The target is the CRP-like cAMP-binding protein from Atlantibacter.

Target sequence: MNNESLAPTSHVIARPSEAIETLFAMLDPHVNAFTLAKGQRLTESEMSGFIYLFYEGRLSLIRDEDELYLGHTTQKAVLGIIRNFHPLGQYTYRADLPCRVGCIPASAAFDLINQNNLWMEITRVLSYHLFYILKRDNRLTGHDSYTIIRNLILELMQLPEDIRRQLPLASYIQKYAKLSRSNIMRILRELKNGNYIETERGVLIKVNNLPEKY

Starting minibinder sequence: MRRLSRRARRFFRFVRRLLRNFIRYIFENGQNSPELRRPLRRFFRIFFRLFRRRYGVDDELEEEFEELLELLE

Predicted starting complex, target first:
């Protein structure tokens, strides 16, 4: 974690790309590489005692209690750090597309980290993941249905178009919000009728002045 | 100020236990652990300020926060 990114005026921790690249360079020769199939999950028991390198694909973080989707990555990530210091217990990773990953026993990874003085890099990645969860866990605040849907719509528009086109809007929202499908469809219909969003074959195409309250 | 939810309280306590275990592990085993005291204190202070702003806190969580900071001097 860099103090510059945590200056008193900052409310977001940037992805620690330098730390991640350094950890990848050290760990990459030591992992067992394999593919996660679309839909496959890495559970608490599967990740216990291991560090994972995520190379490619789309990997989502899911809260087990209510299947709340907290976010995803398509960029390289070092996973499993938290779980080796306290059981996470309530979060699972899910492959939304086929993913290339690598796996190493945590003890071996930590020995390498010790030998190369990389605990600062581990700290930065750990900090980033904790801030990510803090920012993305919508149910921590008790937000209403519209607010949850609005935030997911805005988030979806930030994705590259080719990825967004693979994600039907209603299914995306249902996957990432613990809301009934009928409630989701009602709100989406109202937004479409009001010309706040445009869809084509169920895929989000455009967002127009989406209101903060509805 | 937002009302502190059960889930937010549970998340804070999860982070506290996690950081306690992490701090103990690296201070007992990590070669560069003394260098991490200041960054970890800054991280936790900023995390707590953001947590308080977003979810609110009560006296119990304030006390738990201060106890964890003491591990870092």
């Amino acid at each position: 974690m860099n103090n510059e990114s945590l200056a008193p005026t900052s409310h977001v921790i940037a992805r620690p790309s330098e730390a991640i690249e350094t950890l990848f360079a050290m760990l990459d020769p030591h992992v067992n590489a394999f593919t996660l199939a679309k839909g496959q999950r890495l559970t608490e028991s599967e990740m216990s005692g291991f560090i994972y390198l995520f190379y490619e694909g789309r990997l989502s973080l899911i809260r087990d209690e209510d299947e709340l989707y907290l976010g995803h990555t398509t960029q390289k990530a070092v996973l499993g750090i938290i779980r080796n210091f306290h059981p996470l217990g309530q979060y699972t990773y899910r492959a939304d597309l086929p993913c290339r990953v690598g796996c190493i026993p945590a003890s071996a990874a930590f020995d390498l980290i010790n030998q190369n003085n990389l605990w600062m890099e581990i700290t930065r990645v750990l900090s980033y993941h904790l801030f990510y969860i803090l920012k993305r866990d919508n149910r921590l605040t008790g937000h209403d249905s519209y607010t949850i849907i609005r935030n997911l719509i805005l988030e979806l528009m930030q994705l590259p178009e080719d990825i967004r086109r693979q994600l039907p809007l209603a299914s995306y929202i249902q996957k990432y919000a613990k809301l009934s499908r009928s409630n989701i469809m009602r709100i989406l219909r109202e937004l479409k009728n009001g010309n706040y969003i445009e869809t084509e074959r169920g895929v989000l195409i455009k967002v127009n002045n989406l209101p903060e309250k509805y | 100020m937002r009302r502190l939810s059960r889930r937010a309280r549970r998340f804070f306590r999860f982070v506290r236990r996690l950081l306690r275990n992490f701090i103990r592990y690296i201070f007992e085993n990590g070669q560069n652990s003394p260098e991490l005291r200041r960054p970890l204190r800054r991280f936790f202070r900023i995390f707590f300020r953001l947590f308080r702003r977003r979810y609110g806190v009560d006296d119990e969580l304030e006390e738990e926060f201060e106890e964890l900071l003491e591990l870092l001097e």

All structures here are predicted, and each binding outcome is computed from their interfaces rather than measured.

Problem: What happens with arginine in place of Leu18, in the binder's first helix?

Solution: The variant is predicted to bind far more weakly. Leucine nestles among the target's Ile82, Phe85, His86 and Leu130, whereas arginine yields no reliable placement. Burying a charge in this mostly oily pocket is probably costly.

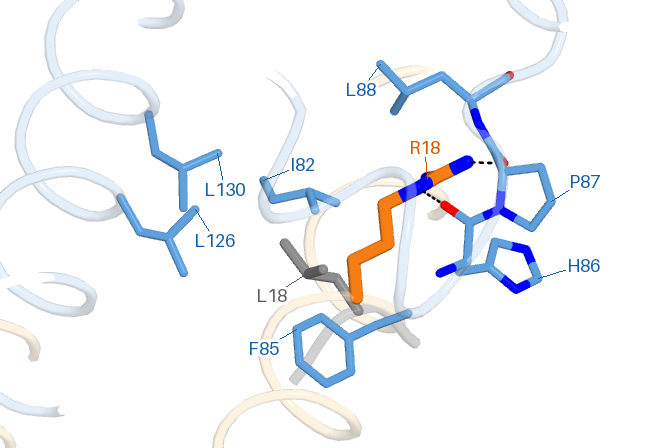
Arginine (orange) in place of Leu18 (gray), with the target's Ile82, Phe85, His86 and Leu130 (blue). In every panel, a dashed line is a polar contact in that particular model; the description keeps to bonds found in a majority of the models.

Problem: How does valine fare in place of Ile46, in the second helix?

Solution: It scores level with the working design, still the starting sequence. Both side chains reach the target's Phe131, so the extra carbon seems dispensable. Isoleucine stays.

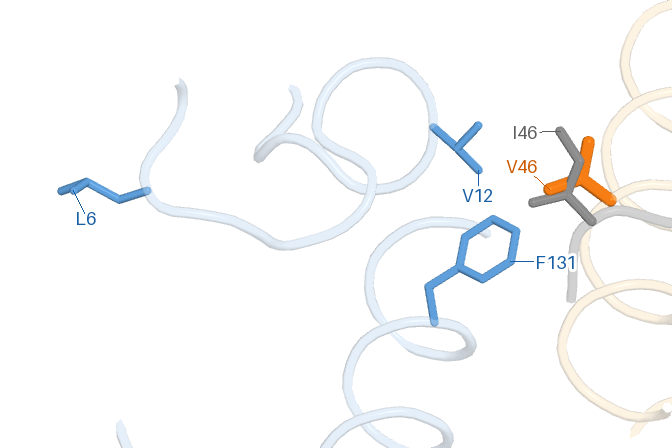
Valine in place of Ile46, with target Phe131.

Problem: What follows from isoleucine in place of Leu18, tyrosine in place of both Asn29 and Leu36, and glutamine in place of Arg42?

Solution: The variant scores far below the working design. Tyr29 and Tyr36 hydrogen-bond to the target's Asp111 and Asn117 respectively, and position 42 remains uninvolved. However, Ile18 misses target Phe85, and the binder shifts, losing contacts along both helices. New hydrogen bonds apparently cannot offset the disturbed fit.

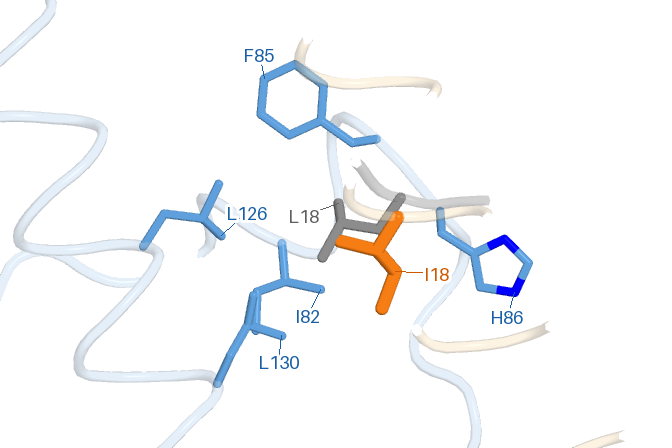
Isoleucine in place of Leu18, with target Ile82, Phe85, His86 and Leu130.

Problem: What about glutamate in place of Gln31, in the loop between the helices?

Solution: Predicted binding is weaker. Gln31 rests against the target's Asn114 and hydrogen-bonds to it through the backbone, while glutamate only grazes Asn114 and Asn117. A charged group may prefer water to this surface.

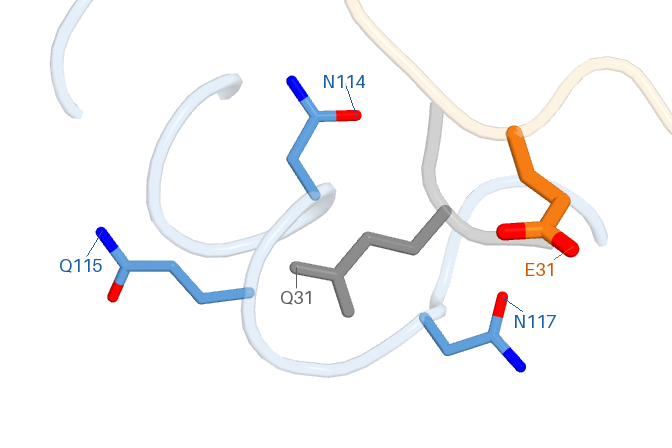
Glutamate in place of Gln31, with target Asn114 and Asn117.

Problem: How does the binder respond to lysine in place of Arg2, phenylalanine in place of Leu18, serine in place of Pro39 and proline in place of Arg54?

Solution: It scores below the working design. Phe18 trades the target's His86 for Leu126, and Pro54 gives up the hydrogen bond to target Lys135's backbone and may disrupt the second helix. Position 2 stays uninvolved and Ser39 still meets target Met120, so suspicion falls on the other changes.

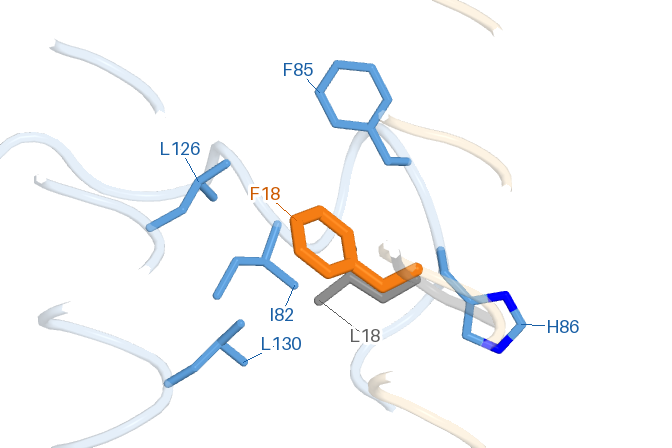
Phenylalanine in place of Leu18, with target Phe85, His86 and Leu126.

Problem: What comes of aspartate in place of Arg7, glutamine in place of Ala8, alanine in place of Tyr25 and leucine in place of Gln31?

Solution: The variant is predicted to bind much more weakly, and its position is uncertain. The changes remove Arg7's salt bridge to the target's Glu65 and the Tyr25 ring that lay against target Phe85, Phe110 and Trp119. Their separate effects are unknown.

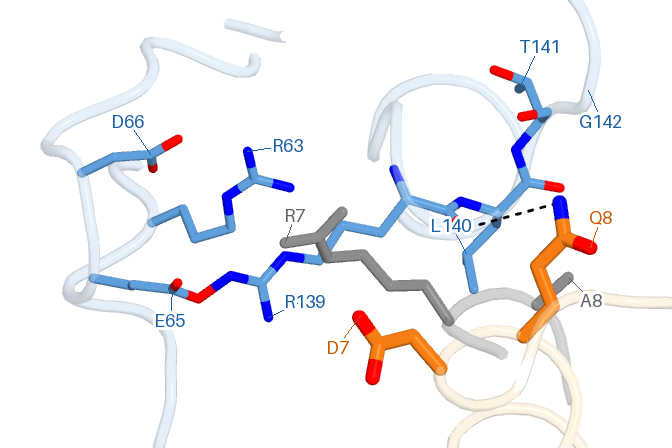
Aspartate in place of Arg7 and glutamine in place of Ala8, with target Arg63, Glu65 and Leu140.

Problem: What does isoleucine in place of Leu18 do alone?

Solution: It scores below the working design. Contact with the target's Phe85 disappears, the binder shifts, and its Phe14 leaves target Ile82. Isoleucine is equally oily but branches nearer the backbone, which suggests that shape matters in this pocket.

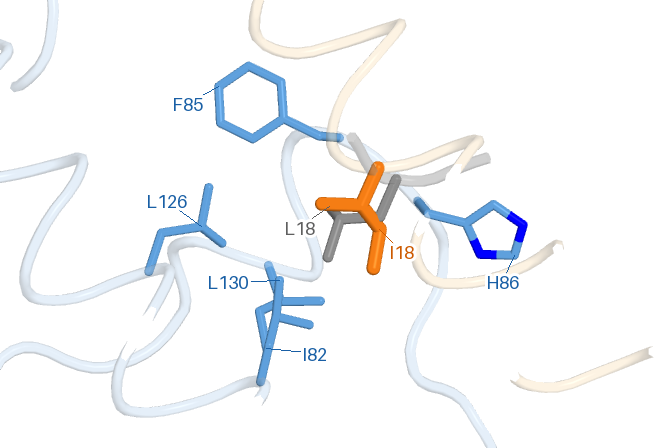
Isoleucine in place of Leu18, with target Ile82 and Phe85.

Problem: What is the effect of glutamate in place of Pro39, in the second helix?

Solution: The variant is predicted to bind more tightly and becomes the working design. Glutamate keeps the contact with the target's Met120 and adds a salt bridge to Arg124; removing proline may also steady the helix. The binder's Phe43 and Ile46 now reach target Ile13, while Phe43 and Phe47 leave Phe131.

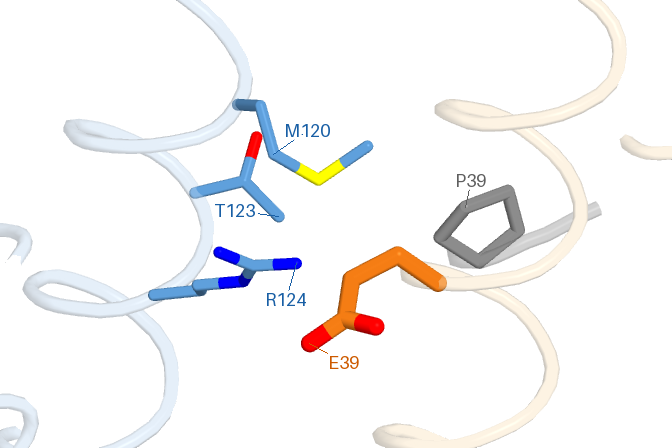
Glutamate in place of Pro39, with target Met120 and Arg124.

Problem: What results from alanine in place of Arg7, leucine in place of Ile26, glutamate in place of Leu50 and histidine in place of Tyr55?

Solution: This variant scores above the working design and replaces it, carrying all these changes forward. Arg7 had come to lie beside the target's Arg139, so alanine may relieve repulsion. Leu26 still meets target Trp119, and Glu50 keeps Phe131 and Leu134 but loses Lys135. His55 abandons tyrosine's contacts with target Leu134, Leu140 and Thr141. The contacts do not clearly explain the gain, and no single change can be credited.

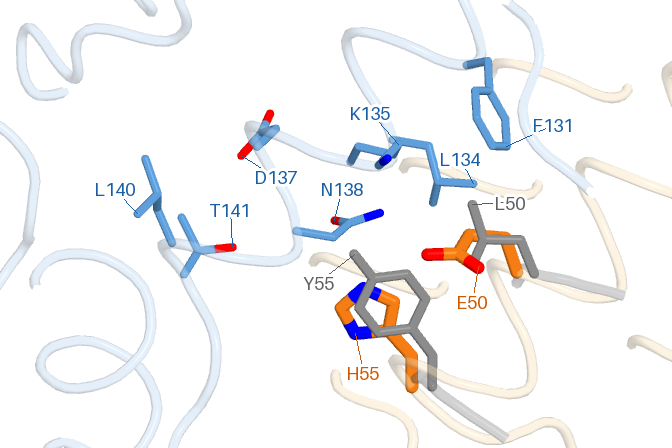
Histidine in place of Tyr55 and glutamate in place of Leu50, with target Phe131, Leu134 and Leu140.

Problem: Does alanine in place of Arg49, in the second helix, matter?

Solution: Predicted binding is about the same. A contact with the target's His11 vanishes, apparently a minor one. Arginine stays.

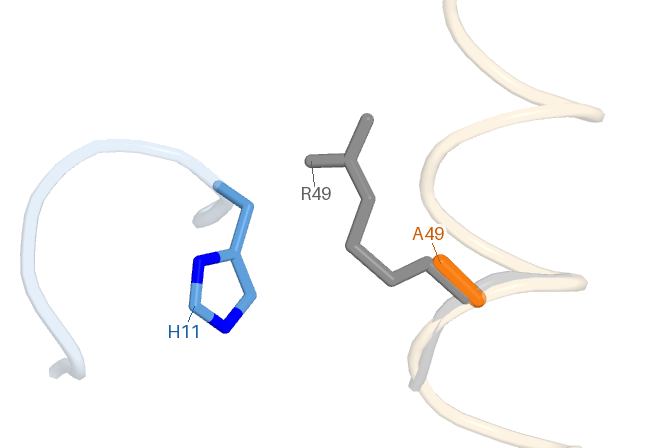
Alanine in place of Arg49, with target His11.

Problem: What happens with alanine in place of Phe11, arginine in place of Leu18, and lysine in place of both Gln31 and Arg54?

Solution: The variant is predicted to bind more weakly. Arg18 hydrogen-bonds to the target's His86 and Pro87 backbone but loses Phe85. Ala11 trades target Ile133 and Leu134 for Leu140, and Lys54 lets go of Lys135. Lys31 meets target Trp119, as glutamine now does. Poorer hydrophobic packing plausibly outweighs the new bonds.

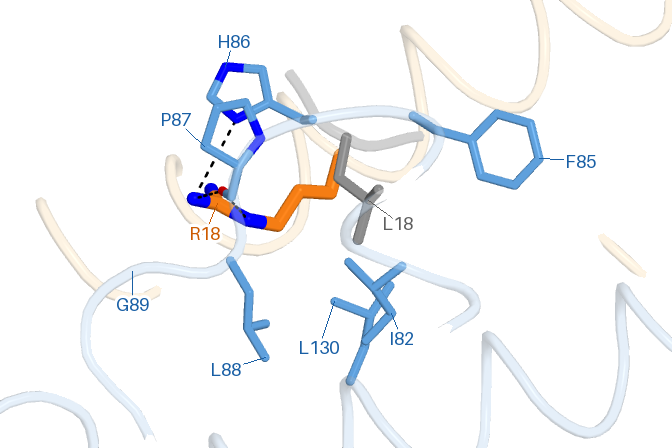
Arginine in place of Leu18, with target Phe85, His86 and Pro87.

Problem: How do tyrosine in place of Phe14, aspartate in place of Phe22, isoleucine in place of Leu36 and valine in place of Phe43 fare together?

Solution: They score far below the working design. Phe22 spanned the target's Phe85, Trp119, Ile122, Thr123 and Leu126; aspartate keeps only Leu126 and hydrogen-bonds to His86. The binder shifts, Tyr14 leaves target Ile82, His86 and Leu88 for Ile133, and Ile36 and Val43 lose contacts too. Putting a small charge in Phe22's oily site is a likely contributor.

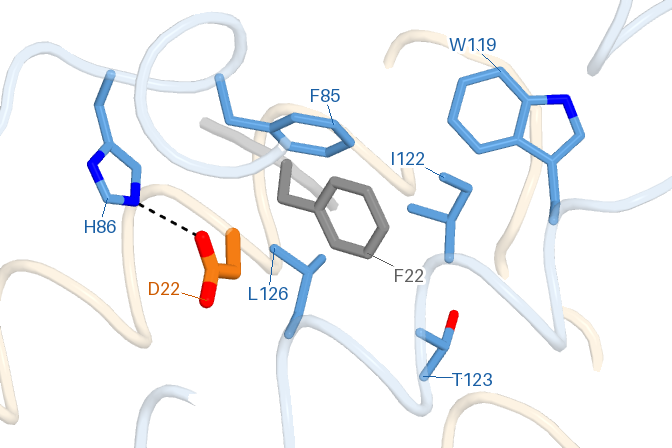
Aspartate in place of Phe22, with target Phe85, His86, Trp119 and Leu126.

Problem: What about phenylalanine in place of Leu26, late in the first helix?

Solution: Binding is predicted to be weaker. Leucine leans on the target's Trp119, but phenylalanine finds no lasting partner, perhaps because its rigid ring fits poorly.

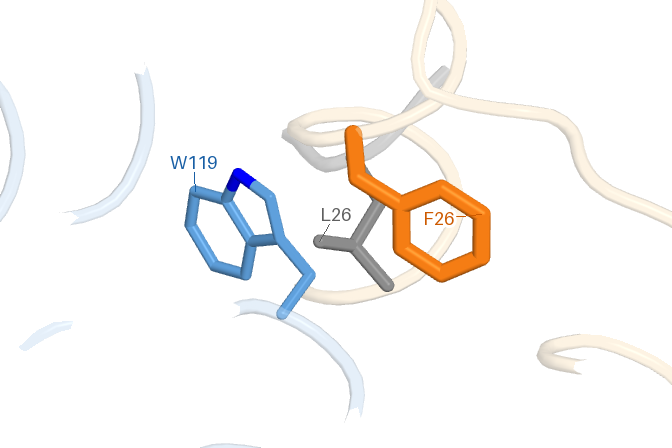
Phenylalanine in place of Leu26, with target Trp119.

Problem: What does aspartate in place of Glu35, early in the second helix, do?

Solution: It scores about even with the working design. Either acid only brushes the target's Met120, so length seems unimportant. Glutamate stays.

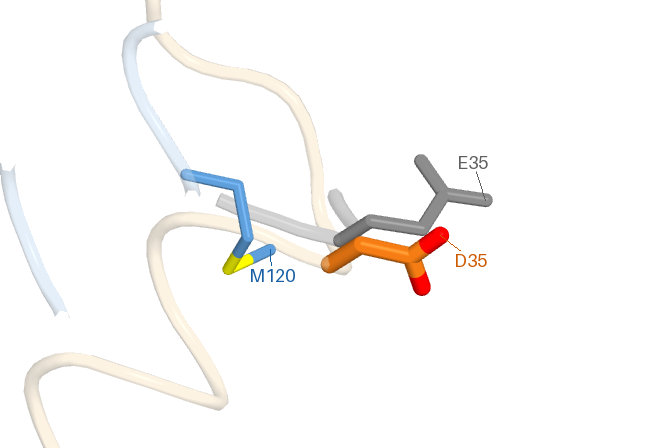
Aspartate in place of Glu35, with target Met120.

Problem: How does valine fare in place of Asn21, in the first helix?

Solution: Predicted binding is essentially unchanged. Valine still touches the target's Phe85 but cannot hydrogen-bond to its backbone, suggesting that bond is dispensable. Asparagine stays.

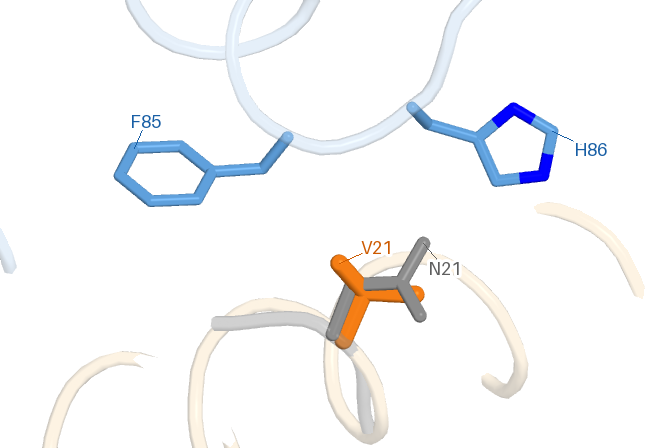
Valine in place of Asn21, with target Phe85.

Problem: What follows from glutamate in place of both Leu18 and Arg54, phenylalanine in place of Tyr25 and asparagine in place of Leu36?

Solution: The variant is predicted to bind far more weakly. Glu54 gains a salt bridge to the target's Lys135, but Glu18 retains only Ile82 from its pocket, Phe25 disengages, and Asn36 loses target Trp119 and Thr123. The eroded hydrophobic contact probably dominates.

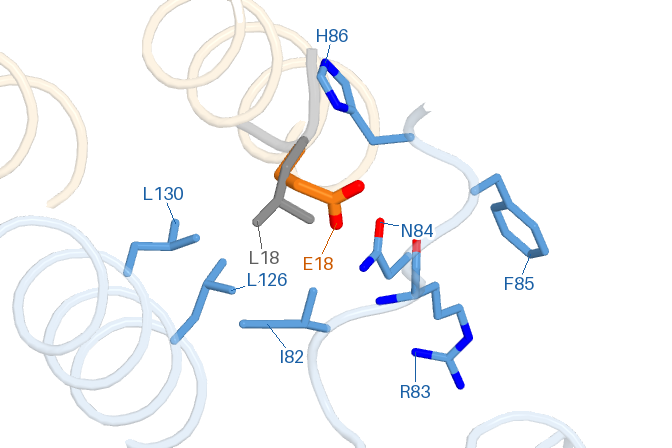
Glutamate in place of Leu18, with target Ile82, Phe85, His86 and Leu130.

Problem: What is the effect of serine in place of Phe43, in the second helix?

Solution: The variant scores on a par with the working design. The ring's contacts with the target's Ile13, Ser127 and Leu130 give way to a hydrogen bond with Ser127. The binder's Phe47 moves onto target Leu130, possibly compensating. Phenylalanine stays.

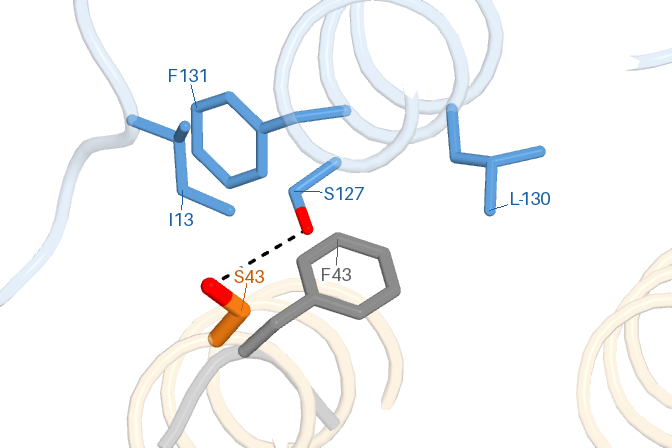
Serine in place of Phe43, with target Ile13, Ser127 and Leu130.

Problem: What comes of methionine in place of Val15, aspartate in place of Leu19, arginine in place of Gln31 and isoleucine in place of Phe51?

Solution: The variant scores far below the working design, with no dependable binding arrangement. Val15 and, faintly, Leu19 touched the target's Leu130, while Gln31 met Trp119 and Phe51 met Leu134. Aspartate near the oily face is a plausible but untested cause.

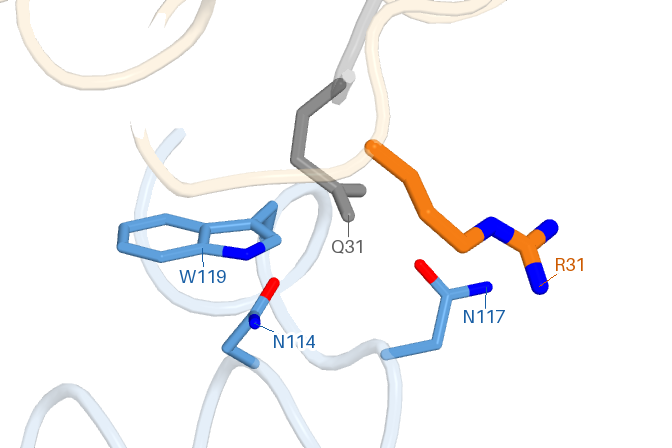
Arginine in place of Gln31, with target Asn114, Asn117 and Trp119.

The best design has alanine in place of Arg7, leucine in place of Ile26, glutamate in place of both Pro39 and Leu50, and histidine in place of Tyr55. It is predicted to bind more tightly than the start, with a confidently modelled interface.

Final sequence: MRRLSRAARRFFRFVRRLLRNFIRYLFENGQNSPELRRELRRFFRIFFREFRRRHGVDDELEEEFEELLELLE

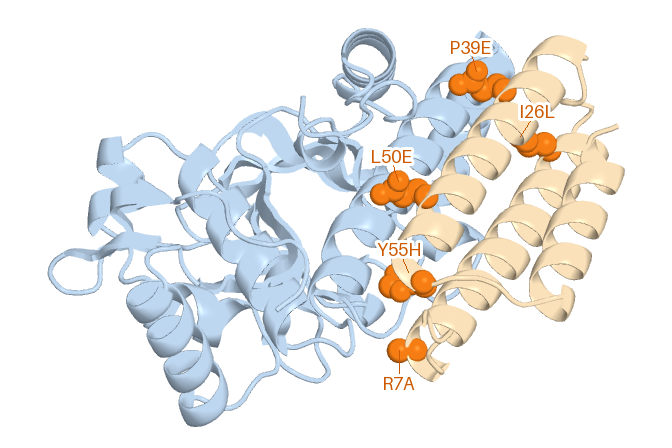
The final complex, with the target pale blue, the binder pale orange and changed side chains as orange spheres.

The predictions favor a well-fitted hydrophobic face. The binder's position 18 prefers leucine, among the target's Ile82, Phe85, His86 and Leu130, and position 26 prefers leucine to phenylalanine beside target Trp119. The binder's Phe11, Phe14, Phe22, Tyr25 and Leu36 extend that face, although they were changed only in groups. At its edge, glutamate at binder position 39 is favored for pairing with target Arg124, while positions 21, 35, 43, 46 and 49 tolerate the smaller or similar-sized residues tried. The predictions argue against charge or early branching at position 18, glutamate at 31, and trading central hydrophobic contacts for new polar bonds.